The target is a cyanovirin-N domain-containing protein from Aspergillus: MRFDKSCRNLYTRLENGTTVLIAEAANMNQLSDSRTTLDDFIGNEDGYFKMPGRGFTRTAQNIALEYSEHGPKLSAEMRREDGEWRERQGILLADKLENEEGHLDPIF

The starting binder is a 116-residue nanobody: QVQLVESGGGLVRTGGSLRLSCAASGSDNPPFITKWYRQAPGLQREWIATIFPSGNTRYASSVEGRFTGSRENEETVYLYLNNLEPEDTAVYYCEVISFARAKSYWGQGTQVTVSS

Co-folded model of the target and the binder:
């Protein structure tokens, strides 16, 4: 099951220079508060999202969670290795995370 | 490639403590995500903790408040098991996820036995 179908109230926040995905995630027959620091496993490679990677937030701007027909997508503009900004990029989270007992775990 | 050395298991009394370690070596360079699991006889393997390269941690509800994971360095992680109960008796396994290869490696496990 796509993780987003077992969650509600998905959004992101900036915390301590990282992007945290916040959700109410299904855990047995209840919803649990879920916090996932995306910078622990998502990075920036020449202005593109990279997974596995780390620390994308420090080189990103206009970070947002957007919904598509395929589920939630993390989007941002990120710096290229030459220092210029790359046009807005996205990474579909629906096939990159799974809900494990209220924790949103990366899939590699 | 990664080789894992798990250690620190043993026999303790109820209320006791142990420190497990998971040491990674081999050709894959860090960073690593390290996850701990346990399996009691006749039960399915249970996830119990995750330690990210940053040192951020997560715990299963069954162990939260009693077990603490910490990253010693890029290759070595500890799991501190406190206030142990007979129900914690299990073989404890670490899994290391290598960013270099986007691949999991598993240890052979270390036995923890908690007597009443």
């Amino acid at each position: 099951m796509r993780f987003d179908k077992s969650c509600r109230n998905l959004y992101t926040r900036l915390e301590n220079g990282t992007t945290v995905l916040i959700a109410e995630a299904a855990n047995m027959n209840q919803l649990s508060d879920s916090r996932t620091t995306l910078d622990d496993f998502i990075g920036n490679e020449d202005g593109y999202f990279k997974m596995p990677g780390r620390g994308f937030t420090r080189t990103a701007q206009n970070i947002a969670l957007e919904y598509s027909e395929h589920g939630p997508k993390l989007s941002a503009e990120m710096r290229r290795e030459d220092g210029e900004w790359r046009e807005r990029q996205g990474i579909l989270l629906a096939d990159k995370l799974e809900n494990e007992e209220g924790h949103l775990d990366p899939i590699f | 490639q990664v080789q894992l050395v798990e250690s620190g298991g043993g026999l303790v009394r109820t209320g006791g403590s142990l420190r497990l370690s998971c040491a990674a070596s081999g050709s894959d360079n860090p960073p690593f995500i390290t996850k701990w699991y346990r399996q009691a006889p006749g039960l399915q393997r249970e996830w119990i903790a995750t330690i990210f390269p940053s040192g951020n941690t997560r715990y299963a509800s069954s162990v939260e408040g009693r077990f603490t994971g910490s990253r010693e360095n890029e290759e070595t992680v500890y799991l501190y098991l406190n206030n142990l109960e007979p129900e914690d008796t299990a073989v404890y396994y670490c899994e290391v996820i290598s960013f270099a290869r986007a691949k999991s490696y598993w240890g052979q496990g270390t036995q923890v036995t908690v007597s009443s």

The site on the target includes helical Asp40, the loop residues Phe41, Pro52, Gly53, Arg54 and Phe108, and strand segments spanning Arg35 to Thr37 and His103 to Pro106. Numbering is sequential along each chain and follows no antibody scheme. All structures and effects on binding are computational predictions, and none is measured. Each step alters the incumbent, the best design so far.

Step 1 makes Arg58Leu + Phe99Asn. In CDR2, Arg58 forms a salt bridge with target Asp105, hydrogen-bonds to Thr36 and the Leu104 backbone, and rests against His103. In CDR3, Phe99 covers target Phe41, Pro52 and Gly53. The pair greatly weakens predicted binding and is dropped. The variant cannot be placed reliably on the target. Losing either a polar network or an aromatic contact could be responsible, and this step does not separate the two.

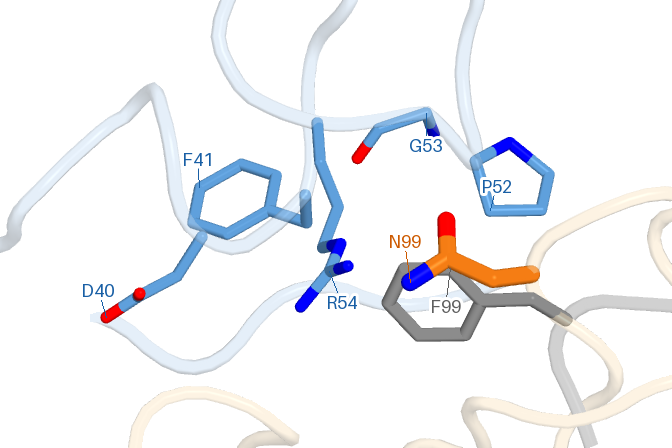
Phe99Asn near target Phe41, Pro52 and Gly53, with the old side chain gray, the new one orange and target residues blue. Only one of the repeated predictions is pictured each time, with dashes for its possible hydrogen bonds; the text counts only contacts that most of the models share.

Step 2 makes Asn56Ile in CDR2, where the asparagine hydrogen-bonds to target Asp40. Incorporating this change is expected to reduce affinity sharply, so the starting design stays. No dependable binding arrangement emerges. The isoleucine side chain cannot donate a hydrogen bond, and its branched hydrocarbon is probably a poor neighbor for a carboxylate.

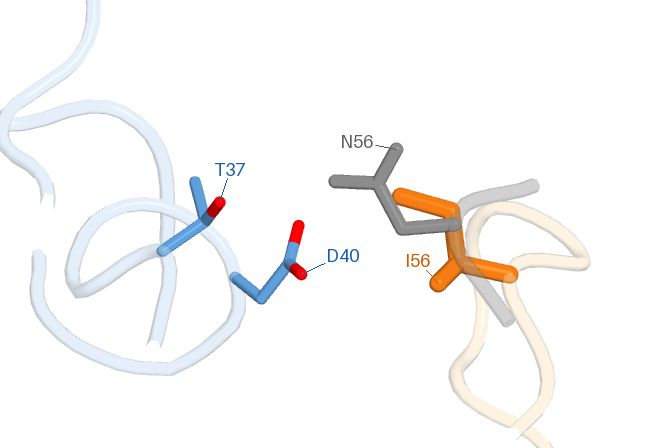
Asn56Ile beside target Thr37 and Asp40.

Step 3 makes Pro31Gln in CDR1, where the proline lies against target Arg54. The variant's computed affinity is lower than the incumbent's, and Pro31 is retained. Glutamine only grazes that arginine, although binder Pro53 and Phe99 now contact it. The compact, rigid proline may support the arginine better than a flexible polar side chain does.

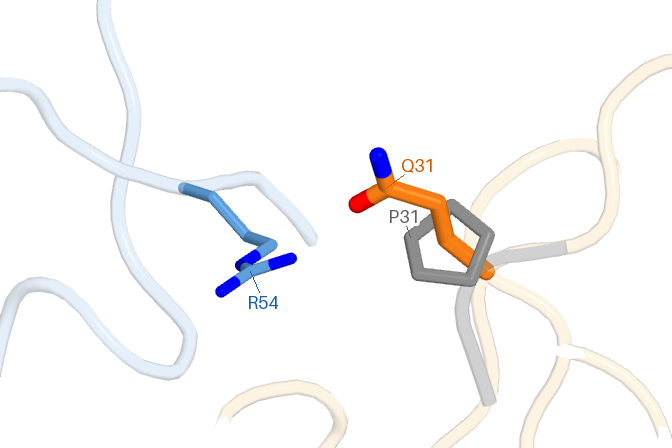
Pro31Gln next to target Arg54.

Step 4 makes Ala102Ser in CDR3, where the alanine touches target Pro52. The modelled effect is a probable impairment, and the change is discarded. Serine still meets target Pro52, but binder Phe99 loses its contact with target Phe41. A hydroxyl may suit this nonpolar spot poorly and shift the neighboring part of the loop.

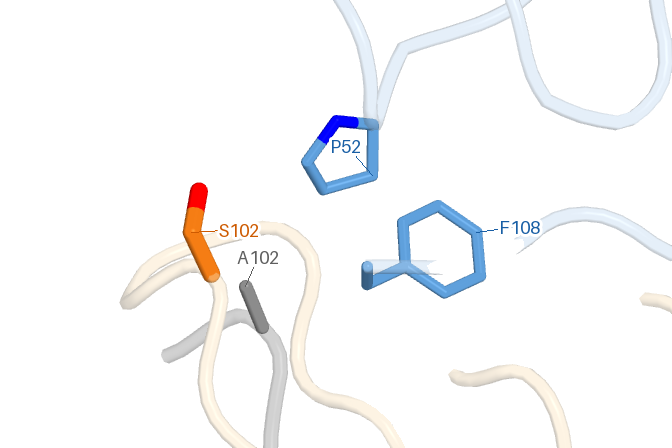
Ala102Ser with target Pro52 and Phe108.

Step 5 makes Ile97Leu in CDR3, where the isoleucine sits against target Phe108. The predicted consequence for complex formation is a gain, and this variant becomes the incumbent. Leucine keeps the same partner. Elsewhere, binder Lys35 adds salt bridges to target Glu98 and Glu100, and framework Trp47 reaches target Glu101. Moving the side-chain branch away from the backbone may let the nanobody settle closer to these acidic residues.

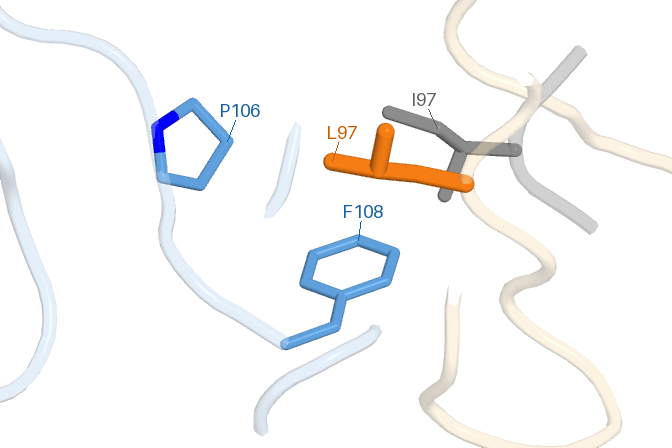
Ile97Leu beside target Pro106 and Phe108.

Step 6 makes Ile33Lys + Arg58Glu. Ile33 of CDR1 contacts target Phe108, while Arg58 pairs with target Asp105 and engages Thr36, His103 and the backbones of Arg35 and Leu104. Together the changes severely weaken modelled binding, and neither is kept. The complex has no trustworthy geometry. Lysine brings charge to a hydrophobic contact, and glutamate would face another carboxylate, so either could be at fault.

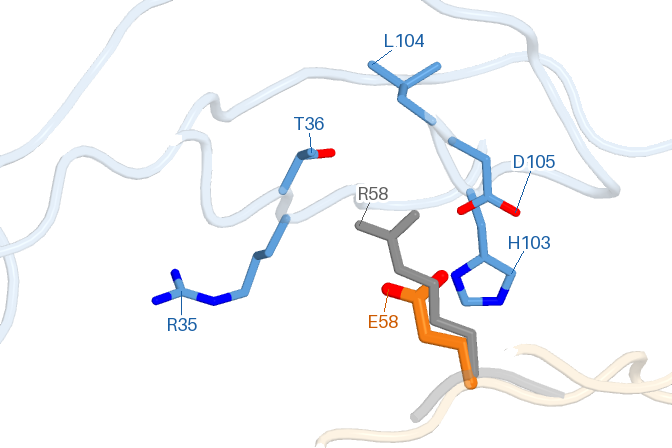
Arg58Glu, with the variant laid onto the earlier design's pose, near target Arg35, Thr36, His103, Leu104 and Asp105.

Step 7 makes Pro31Tyr + Leu97Asn, replacing residues that touch target Arg54 and Phe108, respectively. Incorporating both is predicted to reduce affinity greatly, and the incumbent stands. The variant's position on the target is too uncertain to assign contacts. Asparagine is plausibly too polar for the phenyl ring it would face, and tyrosine may be too bulky at position 31, but their separate effects are unknown.

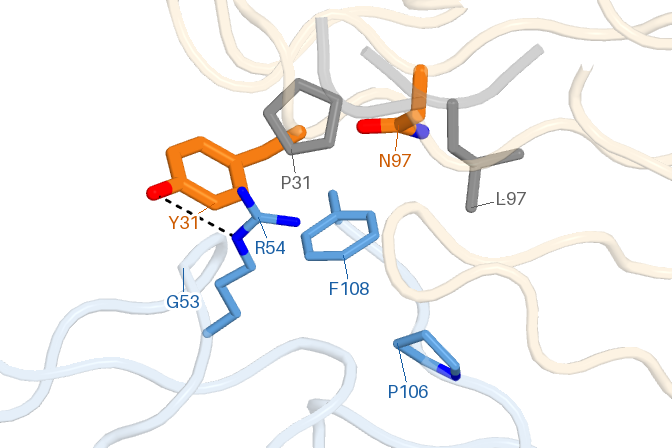
Pro31Tyr + Leu97Asn with target Gly53, Arg54, Pro106 and Phe108.

Step 8 makes Pro53Tyr + Phe99Pro. Pro53 of CDR2 only brushes target Arg54, whereas Phe99 spans target Phe41, Pro52, Gly53, Arg54 and Phe108. Compared with the incumbent's, the variant's expected affinity is far lower, and it is set aside. No convincing docked structure results. Proline at position 99 removes a broad aromatic surface and constrains the CDR3 backbone, which could explain the loss, although the tyrosine may contribute.

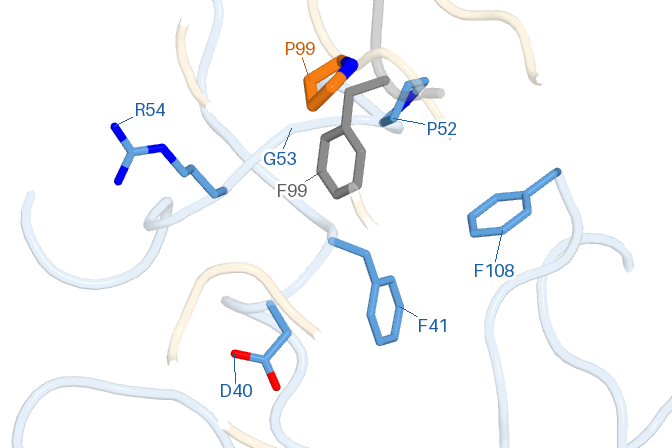
Phe99Pro among target Phe41, Pro52, Gly53, Arg54 and Phe108.

Step 9 makes Phe52Leu + Ser54Ala in CDR2. Both original residues meet target Asp40, the phenylalanine through packing and the serine through a hydrogen bond. The prediction is a probable impairment, so both are retained. Leucine scarcely reaches the aspartate, and alanine has no consistent partner. Binder Lys35 gains packing against target Glu100, but binder Asn56, Ile33 and Arg58 release target Asp40, Phe108 and the Arg35 backbone, respectively. Loosening the hold on the aspartate appears to unsettle the wider interface.

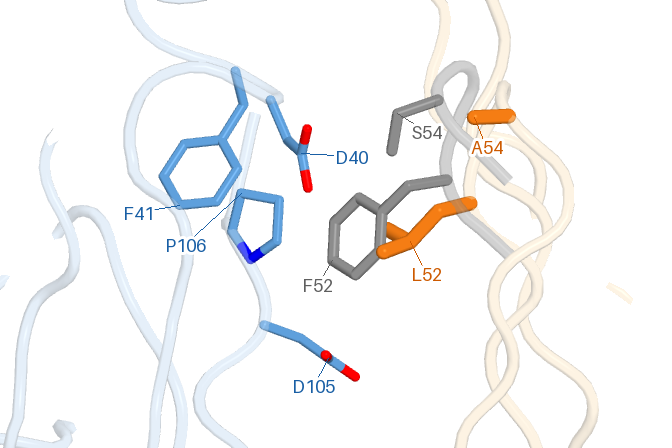
Phe52Leu + Ser54Ala near target Asp40, Phe41, Asp105 and Pro106.

Step 10 makes Ser54Gly + Ala102Pro, at the serine bonded to target Asp40 and the alanine adjoining target Pro52. For complex formation, the computed result is a large loss, and the pair is rejected. Glycine lacks the hydrogen bond and merely skims target Arg54. The new proline touches target Pro52 and Phe108, while binder Thr50 loses its packing against target Asp105. The missing hydroxyl, or altered backbone flexibility in either loop, may outweigh the added contact.

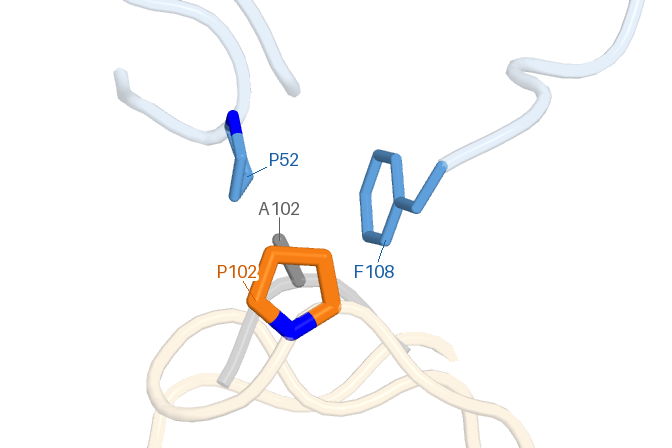
Ala102Pro with target Pro52 and Phe108.

Step 11 makes Phe99Leu, at the ring that lies across target Phe41, Pro52, Gly53, Arg54 and Phe108. This change alone greatly weakens predicted binding, and Phe99 stays. The nanobody no longer adopts a well-defined position on the target. Because leucine is also nonpolar, hydrophobicity seems insufficient here, and the patch probably needs the reach and flat face of an aromatic ring.

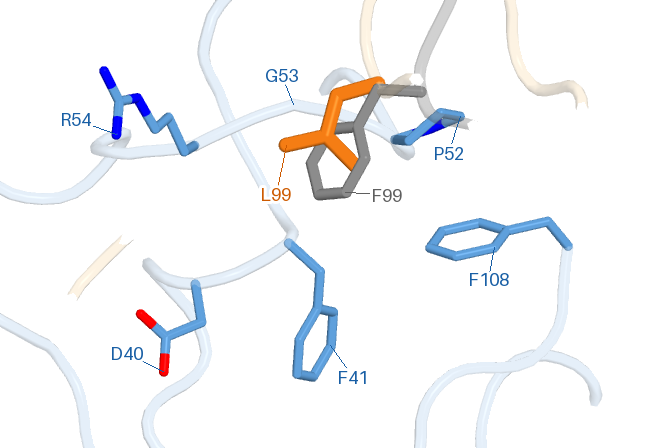
Phe99Leu among target Phe41, Pro52, Gly53, Arg54 and Phe108.

Step 12 makes Lys35Arg in CDR1, where the lysine forms salt bridges with target Glu98, Glu100 and Asp105. Introducing arginine is expected to reduce affinity, and the change is not carried forward. Arginine hydrogen-bonds to the backbone of target Pro106 in place of those bridges, and binder Thr50 loses both its hydrogen bond and its packing with target Asp105. Although the charge is conserved, the larger guanidinium group apparently fits this space differently.

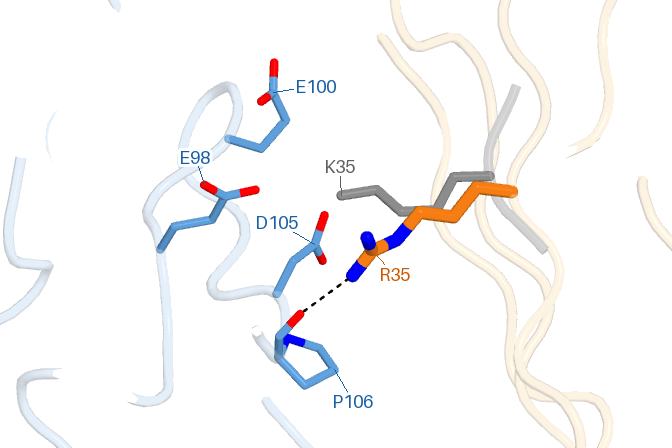
Lys35Arg near target Glu98, Glu100, Asp105 and Pro106.

Step 13 makes Pro53Leu, at the proline in glancing contact with target Arg54. The variant's modelled affinity is about the same as that of the incumbent, which remains in place. Leucine rests more fully on the arginine, but binder Pro31 loses its own contact with it. The two effects may simply cancel.

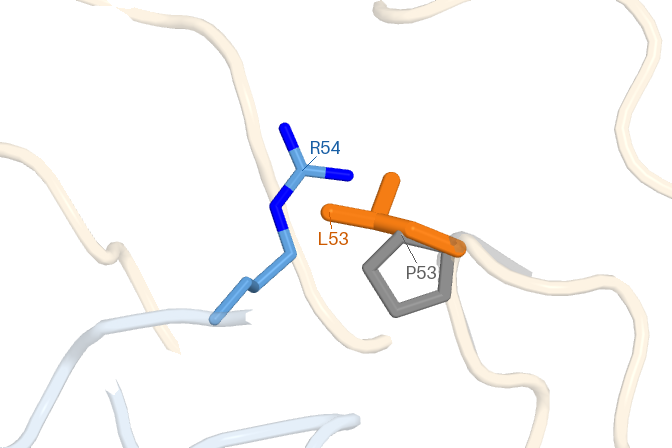
Pro53Leu next to target Arg54.

Step 14 makes Arg58His + Leu97Phe. Arg58 bridges to target Asp105, touches His103, and hydrogen-bonds to Thr36 and the Arg35 and Leu104 backbones, while Leu97 meets target Phe108. The prediction is a probable improvement, and the variant becomes the incumbent. Histidine hydrogen-bonds to target Asp105 and the Arg35 backbone and lies against Thr36 and His103. Phe97 reaches target Pro52 as well as Phe108.

Nearby, binder Pro53 and the Ser54 backbone gain contacts with target Asp40, and binder Asn56 bonds to target Thr37. Binder Lys35 gives up its bridges to target Glu100 and Asp105, and binder Trp47 leaves target His103. A larger ring may fill the nonpolar patch while histidine preserves the polar contacts, but neither change can be credited alone.

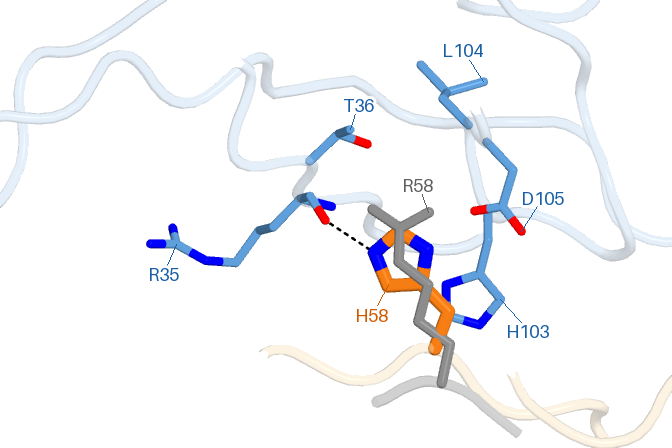
Arg58His with target Arg35, Thr36, His103, Leu104 and Asp105.

Step 15 makes Phe97Pro, at the ring contacting target Pro52 and Phe108. The predicted consequence for complex formation is a large loss, so Phe97 is kept. Proline retains only target Phe108. Binder Pro31, Asn56 and Ser61 lose contacts with target Arg54, Thr37 and Asn27, respectively, and binder Glu46 approaches the like-charged target Glu101. Binder Phe32 does pick up target Pro52, and Lys35 regains target Glu100. Proline probably distorts the base of CDR3 and shifts the whole nanobody.

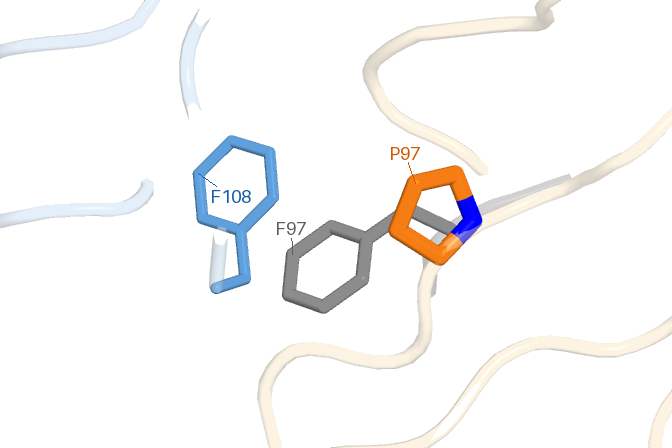
Phe97Pro beside target Phe108, with the old binder laid onto the new pose.

Step 16 makes Phe52Leu + Phe97Tyr. Binder Phe52 touches target Asp40, Phe41 and Pro106, and binder Phe97 touches target Pro52 and Phe108. The pair weakens computed binding and is dropped. Leucine no longer reaches target Phe41, tyrosine keeps both partners, and binder Lys35 recovers its bridge to target Glu100. Reduced coverage at position 52 is a plausible cause, consistent with step 9, but a cost from the tyrosine hydroxyl cannot be excluded.

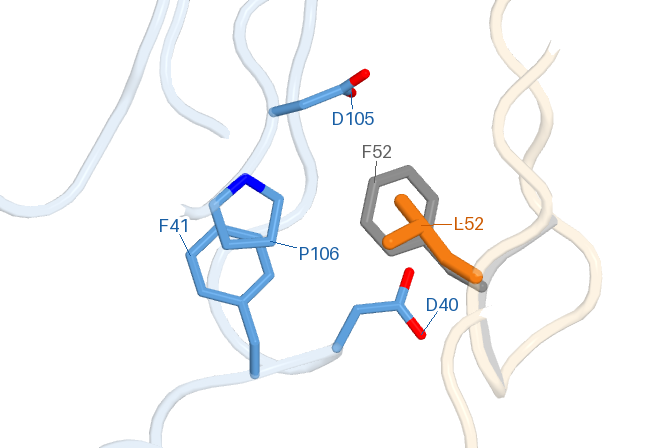
Phe52Leu near target Asp40, Phe41, Asp105 and Pro106.

The best design overall comes from step 14 and differs from the start by Arg58His + Ile97Phe. Its interface is modelled with confidence, and its predicted binding is far better than that of the starting nanobody.

Its sequence is: QVQLVESGGGLVRTGGSLRLSCAASGSDNPPFITKWYRQAPGLQREWIATIFPSGNTHYASSVEGRFTGSRENEETVYLYLNNLEPEDTAVYYCEVFSFARAKSYWGQGTQVTVSS

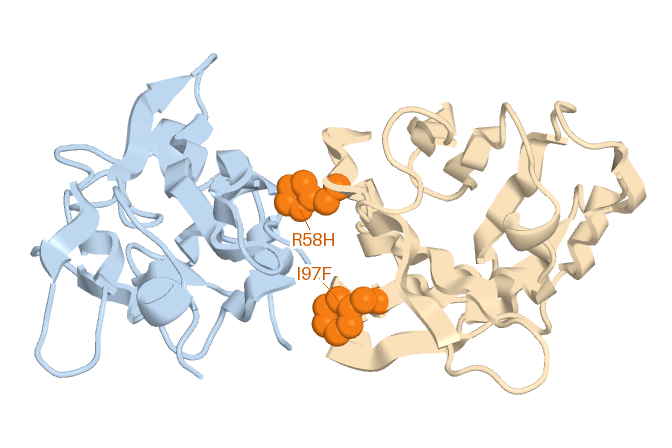
The whole final complex, with the target pale blue, the binder pale orange and the changed side chains, His58 and Phe97, as orange spheres.

For this target, the predictions favor an aromatic CDR3 alongside a hydrogen-bonding CDR2. Binder Phe99 covers target Phe41 and Pro52 through Arg54, and even leucine substitutes poorly. Position 97 favors a sizable nonpolar side chain against target Phe108, with leucine preferred to isoleucine and phenylalanine present in the best design. Binder Ile33, Ala102 and Pro31 supply nonpolar contacts around these two residues.

In CDR2, the predictions favor small hydrogen-bond donors, Ser54 and Asn56, around target Asp40, with binder Phe52 packed alongside. Position 58 appears to suit a donor such as histidine or arginine facing target Asp105, while position 53 tolerates leucine. In CDR1, lysine is preferred to arginine at position 35. The single changes argue against isoleucine at 56, proline at 97, glutamine at 31 and serine at 102. With less certainty, the paired changes also argue against charge at 33, acidic or aliphatic residues at 58, and removing the ring at 52 or the hydroxyl at 54.